The target was a beta-hydroxyacyl-ACP dehydratase from Pseudoalteromonas: MNFESFKFLQRIDVSDRQTKQLKSVIEIPNQSPILDEHFPGFAIVPGVLLIEMMAQSAGNLVLYKSDFSHMAILAAVSHSKFVNYVVPGDKLTCEVELLSFSRGFALCEAQIFKDNNMVASAELRMKVVDFFNEQVKSAVVSNFKAIANTLQPAL

The starting design was a three-helix minibinder of 65 residues: SPEAVARLIQALNLMAAFGEDGIEAADRALERIKGAKNEEEFERRVNEVYEEALEIAREELRKSQ

Modelled complex:
């Protein structure tokens, strides 16, 4: 199984300075090794991958809210729900809301939609950490800037 | 490399979400990565952590019917 080709986040919308929300646009590839394995002839995006999409989206929200001074990694998942199948070629949106942000942790609520129908949701506890080194910081920040559409750039 | 950083983040997320020891496993993986003294060692340690996370993901795929 190869997850390296799952750079799914195509665009991120982060709204005004008072909004604790991020929206990401995700495109599921028409073919991939993971979709061929799960399941042959009946490809369905597995729940582990939907959680990863939510975690990446939440990590970008923390990155933005910290003004690029910190990054975040997933620490825990709770109340996960998988209510509809996601299949090859689906276009999804992931909506993340920051519920609390205190002392090294951010609590986020994430939902994934196909059109207007929720397909997955979870509560994510993100551990806020320093960048491990300059290489990591450069990679994380560059990726955010490449896919982000910030409605209110720095004034 | 940017690709190694992406693998690391993905691995840590998988370990925390689906691993037996959750956050402790992710913390141990972080300590292994922090010990790297050059880019080649960083890449090698990231790939080791990534392979452990992939095994966790494979186990979850077997459960999701």
């Amino acid at each position: 199984m190869n997850f390296e080709s799952f750079k799914f986040l195509q665009r991120i919308d982060v709204s005004d300075r008072q909004t604790k929300q991020l929206k990401s646009v995700i495109e599921i590839p028409n073919q991939s090794p993971i979709l061929d394995e799960h399941f042959p002839g009946f490809a369905i995006v597995p729940g582990v991958l939907l959680i990863e999409m939510m975690a990446q989206s939440a990590g970008n929200l923390v990155l933005y809210k910290s003004d690029f001074s910190h990054m975040a990694i997933l620490a825990a998942v709770s109340h996960s729900k998988f209510v509809n199948y996601v299949v090859p070629g689906d276009k999804l949106t992931c909506e993340v809301e920051l519920l609390s942000f205190s002392r090294g942790f951010a609590l986020c609520e994430a939902q994934i939609f196909k059109d207007n129908n929720m397909v997955a949701s979870a509560e994510l506890r993100m551990k806020v950490v320093d960048f491990f080194n300059e290489q990591v910081k450069s990679a994380v920040v560059s990726n955010f800037k490449a896919i982000a559409n910030t409605l209110q750039p720095a004034l | 490399s940017p690709e190694a950083v992406a693998r690391l983040i993905q691995a840590l997320n998988l370990m925390a979400a689906f691993g037996e020891d959750g956050i402790e496993a992710a913390d141990r993986a972080l300590e292994r990565i922090k010990g790297a003294k050059n880019e080649e060692e960083f890449e090698r340690r990231v790939n080791e952590v990534y392979e452990e996370a992939l095994e966790i993901a494979r186990e979850e795929l077997r459960k999701s019917q």

The site on the target combined a helical stretch around Val48 and Glu52, strands bearing Met71 to Val77 and Lys127, and loops presenting Phe6, Phe39 and Phe132. Binder helix 1 supplied many of the contacts, helix 2 met the strands, and helix 3 reached target Val136 near one end and His38 near the other. All structures and outcomes here were computed, not measured, and reflect how a predictive model rated each variant's interface. Each mutant was made from and compared with the reference, the best binder up to that point.

The first mutant changed Ser1 to Arg at the binder's N-terminus and Tyr50 to Leu in helix 3, and it ranked worse. Ser1 had grazed target Gln135, while arginine found no lasting partner. Leu50 lay against target Phe3 and Phe6, where tyrosine had only brushed Asn2 and Phe3. These contacts did not explain the decline.

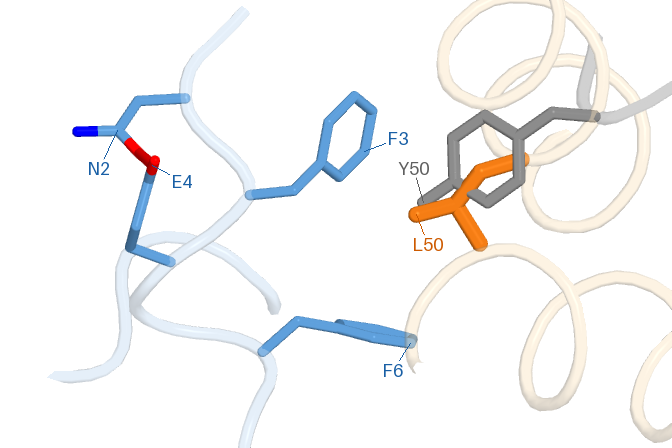
Tyr50 to Leu, with the old side chain in gray, the new one in orange, and target Asn2, Phe3, Glu4 and Phe6 in blue. In every panel, a dashed line is a polar contact in that particular model; the text goes by what most predictions agree on, which may be fewer bonds.

With Gln10 to Phe in helix 1, the modelled interface improved. Glutamine had rested against target Phe3 and Glu52, whereas the ring met Phe6, Leu49 and Glu52. The binder also shifted, bringing its Ala6 against target Lys7 and its Tyr50 against target Phe6. An aromatic ring probably suited this partly hydrophobic patch better than a polar amide. This mutant became the reference.

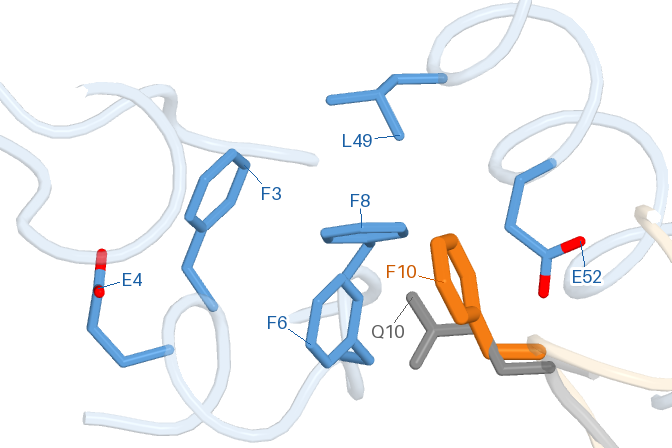
Gln10 to Phe, with target Phe3, Phe6, Phe8, Leu49 and Glu52.

Asn13 to Ser, a turn further along, was predicted to be damaging. Both side chains hydrogen-bonded to target Glu52 and touched Leu74, but only asparagine also bonded to the Leu74 backbone. Serine's short hydroxyl apparently could not bridge the target's helix and strand as the amide did.

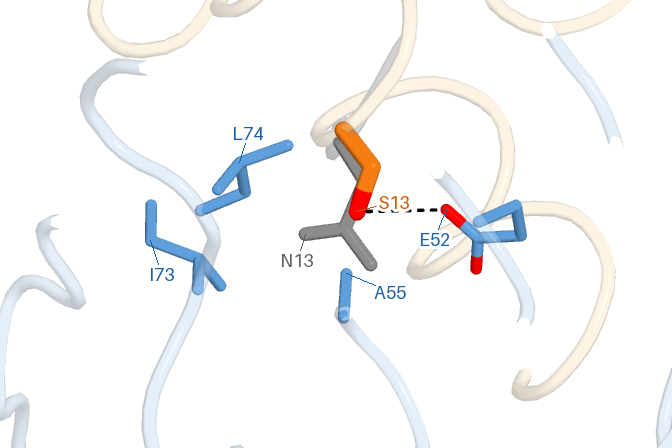
Asn13 to Ser, with target Glu52, Ala55, Ile73 and Leu74.

Changing Leu54 to His in helix 3 made the modelled interface deteriorate. Leucine had leaned on target His38, but histidine held no stable contact, and binder Ala57 lost target Phe39. The more polar ring may have seated this part of the helix less well.

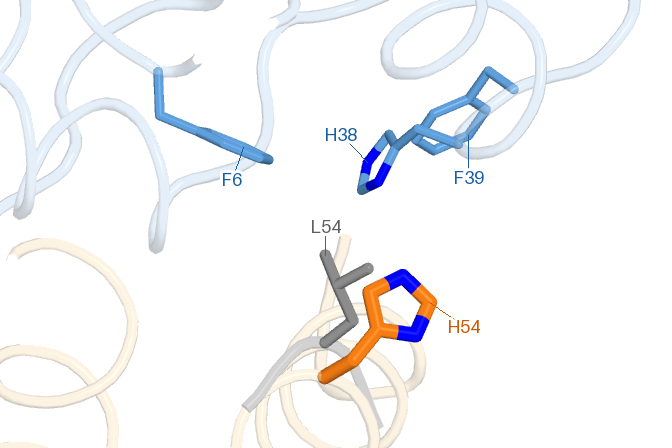
Leu54 to His, with target Phe6, His38 and Phe39.

A mutant combining Ala6 to Arg in helix 1 with Phe42 to Ala in helix 3 ranked worse. Arginine kept the contact with target Lys7 and added a hydrogen bond to the Ser5 backbone. Ala42 lost the ring's contact with target Gln135, and binder Leu12 parted from target Phe132. Removing the large ring may have outweighed the new bond, though neither change was tested alone.

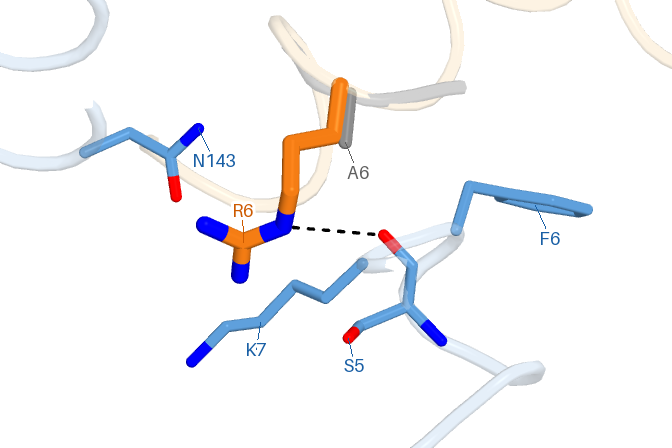
Ala6 to Arg, with target Ser5, Phe6, Lys7 and Asn143.

Arg7 to Tyr in helix 1 was predicted to be damaging. Arginine had lacked a steady partner, whereas tyrosine lay among target Met1, Phe3, Glu4 and Phe6 and hydrogen-bonded to the Glu4 backbone. However, binder Ala6 and Asn13 lost their packing against target Lys7 and Glu52, respectively. Engaging the target's N-terminus perhaps came at the expense of more useful contacts.

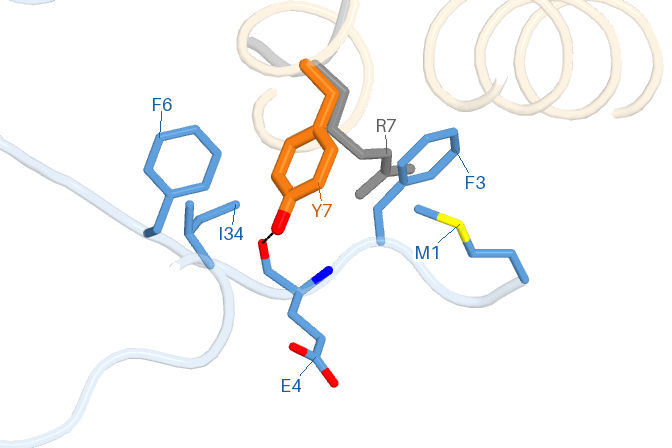
Arg7 to Tyr, with target Met1, Phe3, Glu4 and Phe6.

Ala17 to Gly and Phe18 to Asn were made together, where helix 1 ran into a loop, and the modelled interface deteriorated. Position 17 only skimmed target Leu74 and Val77 in either form, but Asn18 lost the ring's contacts with target Val48 and Ile51. Uncovering that hydrophobic surface was a plausible cause, although glycine could also have loosened the helix end.

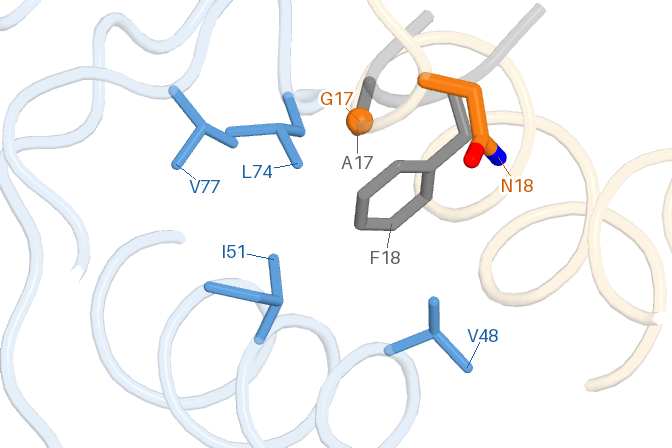
Phe18 to Asn and Ala17 to Gly, with target Val48, Ile51, Leu74 and Val77.

Ala26 to Ser in helix 2 was predicted to be advantageous. Alanine had made no consistent target contact, and serine only just reached target Ile73, so the contacts offered little explanation. Ser26 joined Phe10 in the reference.

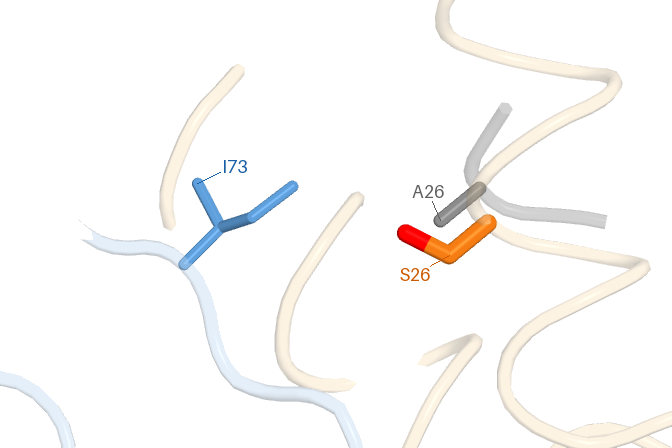
Ala26 to Ser, with target Ile73.

A mutant combining Asp21 to Lys in helix 2 with Leu61 to Ile in helix 3 ranked better. Neither residue at position 21 engaged the target. Leu61 had touched target His38, Phe39 and Pro46, and isoleucine kept only Phe39. Elsewhere, binder Arg7, Phe10 and Asn13 gained target Phe6, Phe8 and Ala55, respectively, while binder Phe18, Ile23 and Glu60 lost target Ile51, Ala75 and Val48. Helix 1 may have settled more favorably, but neither change could be credited alone. Both were carried into the reference.

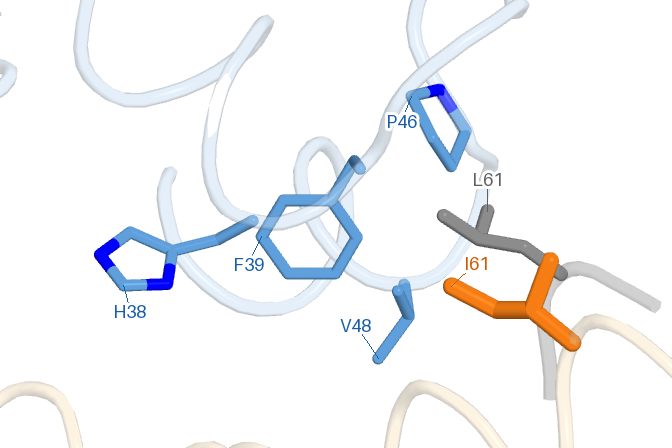
Leu61 to Ile, with target His38, Phe39, Pro46 and Val48.

Ala6 to Ser in helix 1 ranked about the same, so the reference was kept. Alanine's contact with target Lys7 gave way to glancing ones with Ser5, Phe6 and Lys7, suggesting that close packing here mattered little.

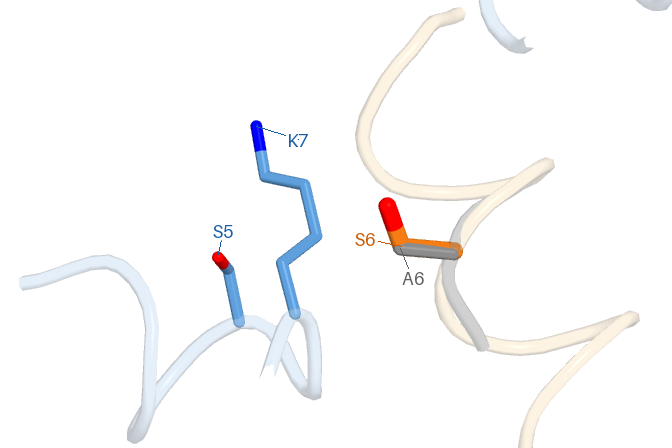
Ala6 to Ser, with target Ser5 and Lys7.

Pairing Pro2 to Glu with Ala6 to Ser, both in helix 1, was predicted to be tolerated, without displacing the reference. Proline had grazed target Ala139, while glutamate rested against it and formed a salt bridge with target Lys7. Ser6 also touched that lysine, and binder Ser1 and Phe42 gained contacts with target Gln135. These additions brought no clear predicted benefit.

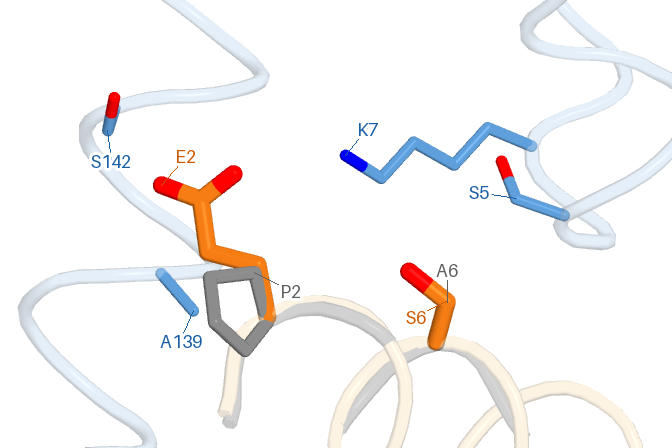
Ala6 to Ser and Pro2 to Glu, with target Ser5, Lys7, Ala139 and Ser142.

Ala29 to Ser in helix 2 left the modelled interface essentially unchanged and was not retained. Neither side chain had a lasting target contact, consistent with a position outside the interface.

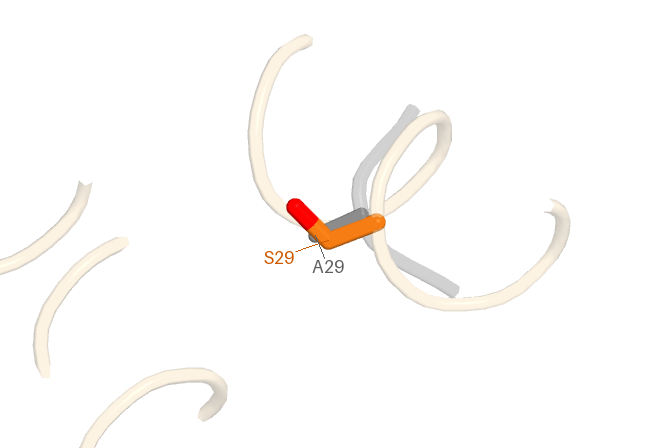
Ala29 to Ser, with no target residue near enough to be drawn.

On its own, Pro2 to Glu ranked about level with the reference, which stayed in place. The salt bridge to target Lys7 formed again, replacing proline's faint contact with Ala139. Charge pairs exposed to water often contribute little, which may have been the case here.

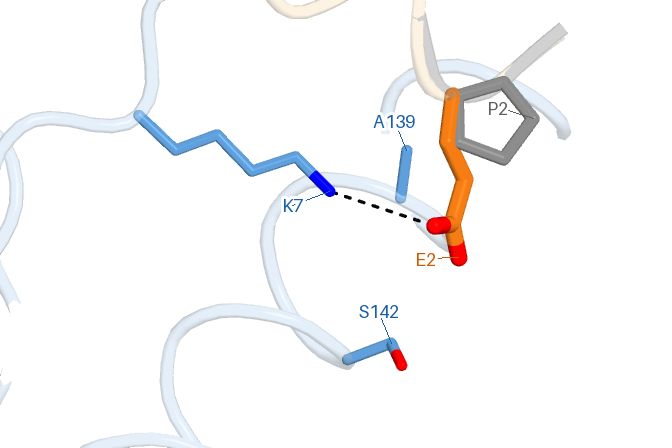
Pro2 to Glu, with target Lys7, Ala139 and Ser142.

When Leu54 to Tyr and Ala57 to Gly were combined in helix 3, the modelled interface deteriorated. In the reference, both positions touched target Phe39, and Leu54 also met His38. Tyrosine kept only His38, and glycine made no stable contact. Together with the earlier histidine mutant, this suggested that aliphatic packing near target Phe39 mattered, though glycine might also have weakened the helix.

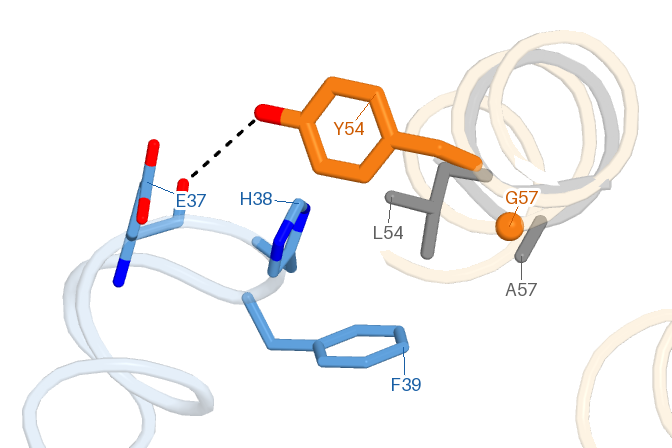
Leu54 to Tyr and Ala57 to Gly, with target Glu37, His38 and Phe39.

The mutant carrying Leu14 to Gln in helix 1 and Phe42 to Thr in helix 3 ranked far worse. Leucine's nonpolar contact with target Val48 was lost, and glutamine hydrogen-bonded to the Val48 backbone and Glu52. Thr42 did not keep the ring's contact with target Val136. Binder Phe10 also lost target Leu49, and binder Tyr50 and Leu54 lost target His38. Polar bonds seemed a poor substitute for hydrophobic packing, but the share of each change remained unknown.

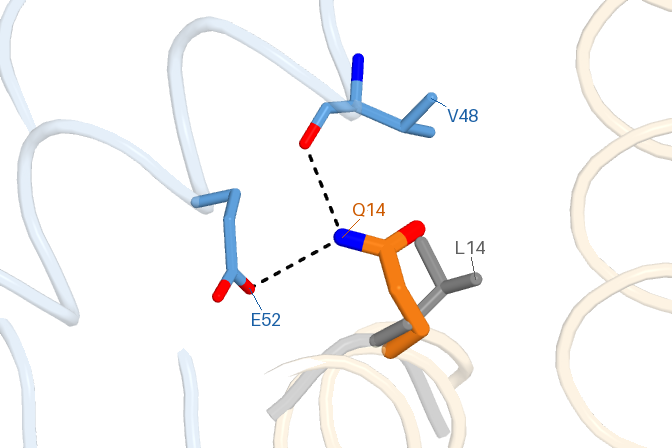
Leu14 to Gln, with target Val48 and Glu52.

Val5 to Ala in helix 1 was predicted to be tolerated and was not carried forward. Valine had spanned target Val136 and Ala139. Alanine kept Val136, apparently enough here, even though binder Arg7 also lost target Phe6.

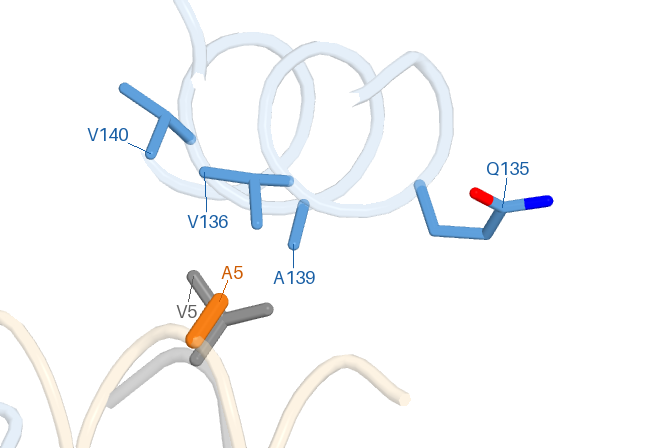
Val5 to Ala, with target Gln135, Val136, Ala139 and Val140.

Leu30 to Ile in helix 2 ranked much the same, leaving the reference unaltered. Leucine had touched target Lys127 and Phe132. Isoleucine retained Phe132, which suggested that either aliphatic shape could serve beside that ring.

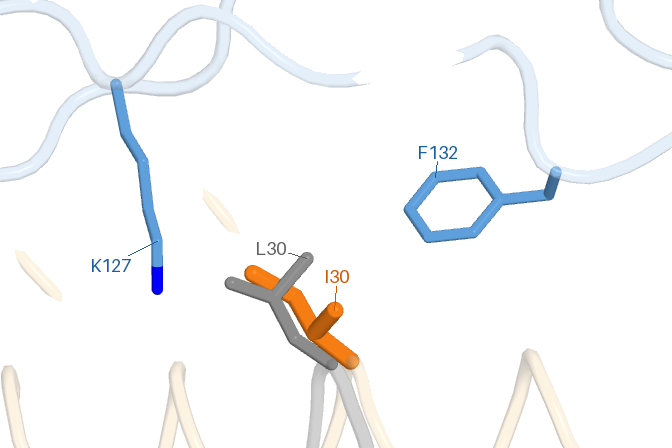
Leu30 to Ile, with target Lys127 and Phe132.

The best design overall carried Gln10 to Phe, Asp21 to Lys, Ala26 to Ser and Leu61 to Ile. It ranked far better than the start, and its interface was predicted with confidence.

Its sequence was: SPEAVARLIFALNLMAAFGEKGIEASDRALERIKGAKNEEEFERRVNEVYEEALEIAREEIRKSQ

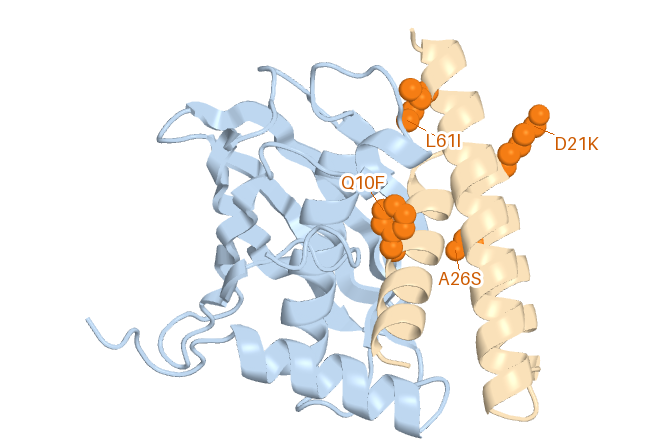
The final complex, with the target in pale blue, the binder in pale orange, and side chains differing from the start as orange spheres.

For this target, the predictions favored a largely hydrophobic binding face around a well-placed polar anchor. On binder helix 1, that meant an aromatic ring at position 10 against target Phe6, Phe8 and Leu49, and asparagine at 13 to bridge target Glu52 and the Leu74 backbone. On helix 3, they favored leucine at 54 beside target His38 and Phe39. Paired changes suggested, less certainly, keeping bulky nonpolar residues at binder positions 14 and 18 for target Val48 and at 42 for target Val136, with alanine at 57 for target Phe39. The predictions also favored binder Ser26 and the pair of Lys21 and Ile61, for less clear reasons, while positions 2, 5, 29 and 30 accepted the changes tried and position 6 accepted serine. They argued against shortening binder Asn13, making its hydrophobic contact residues polar or very small, and adding contacts at the target's N-terminus at the cost of established ones.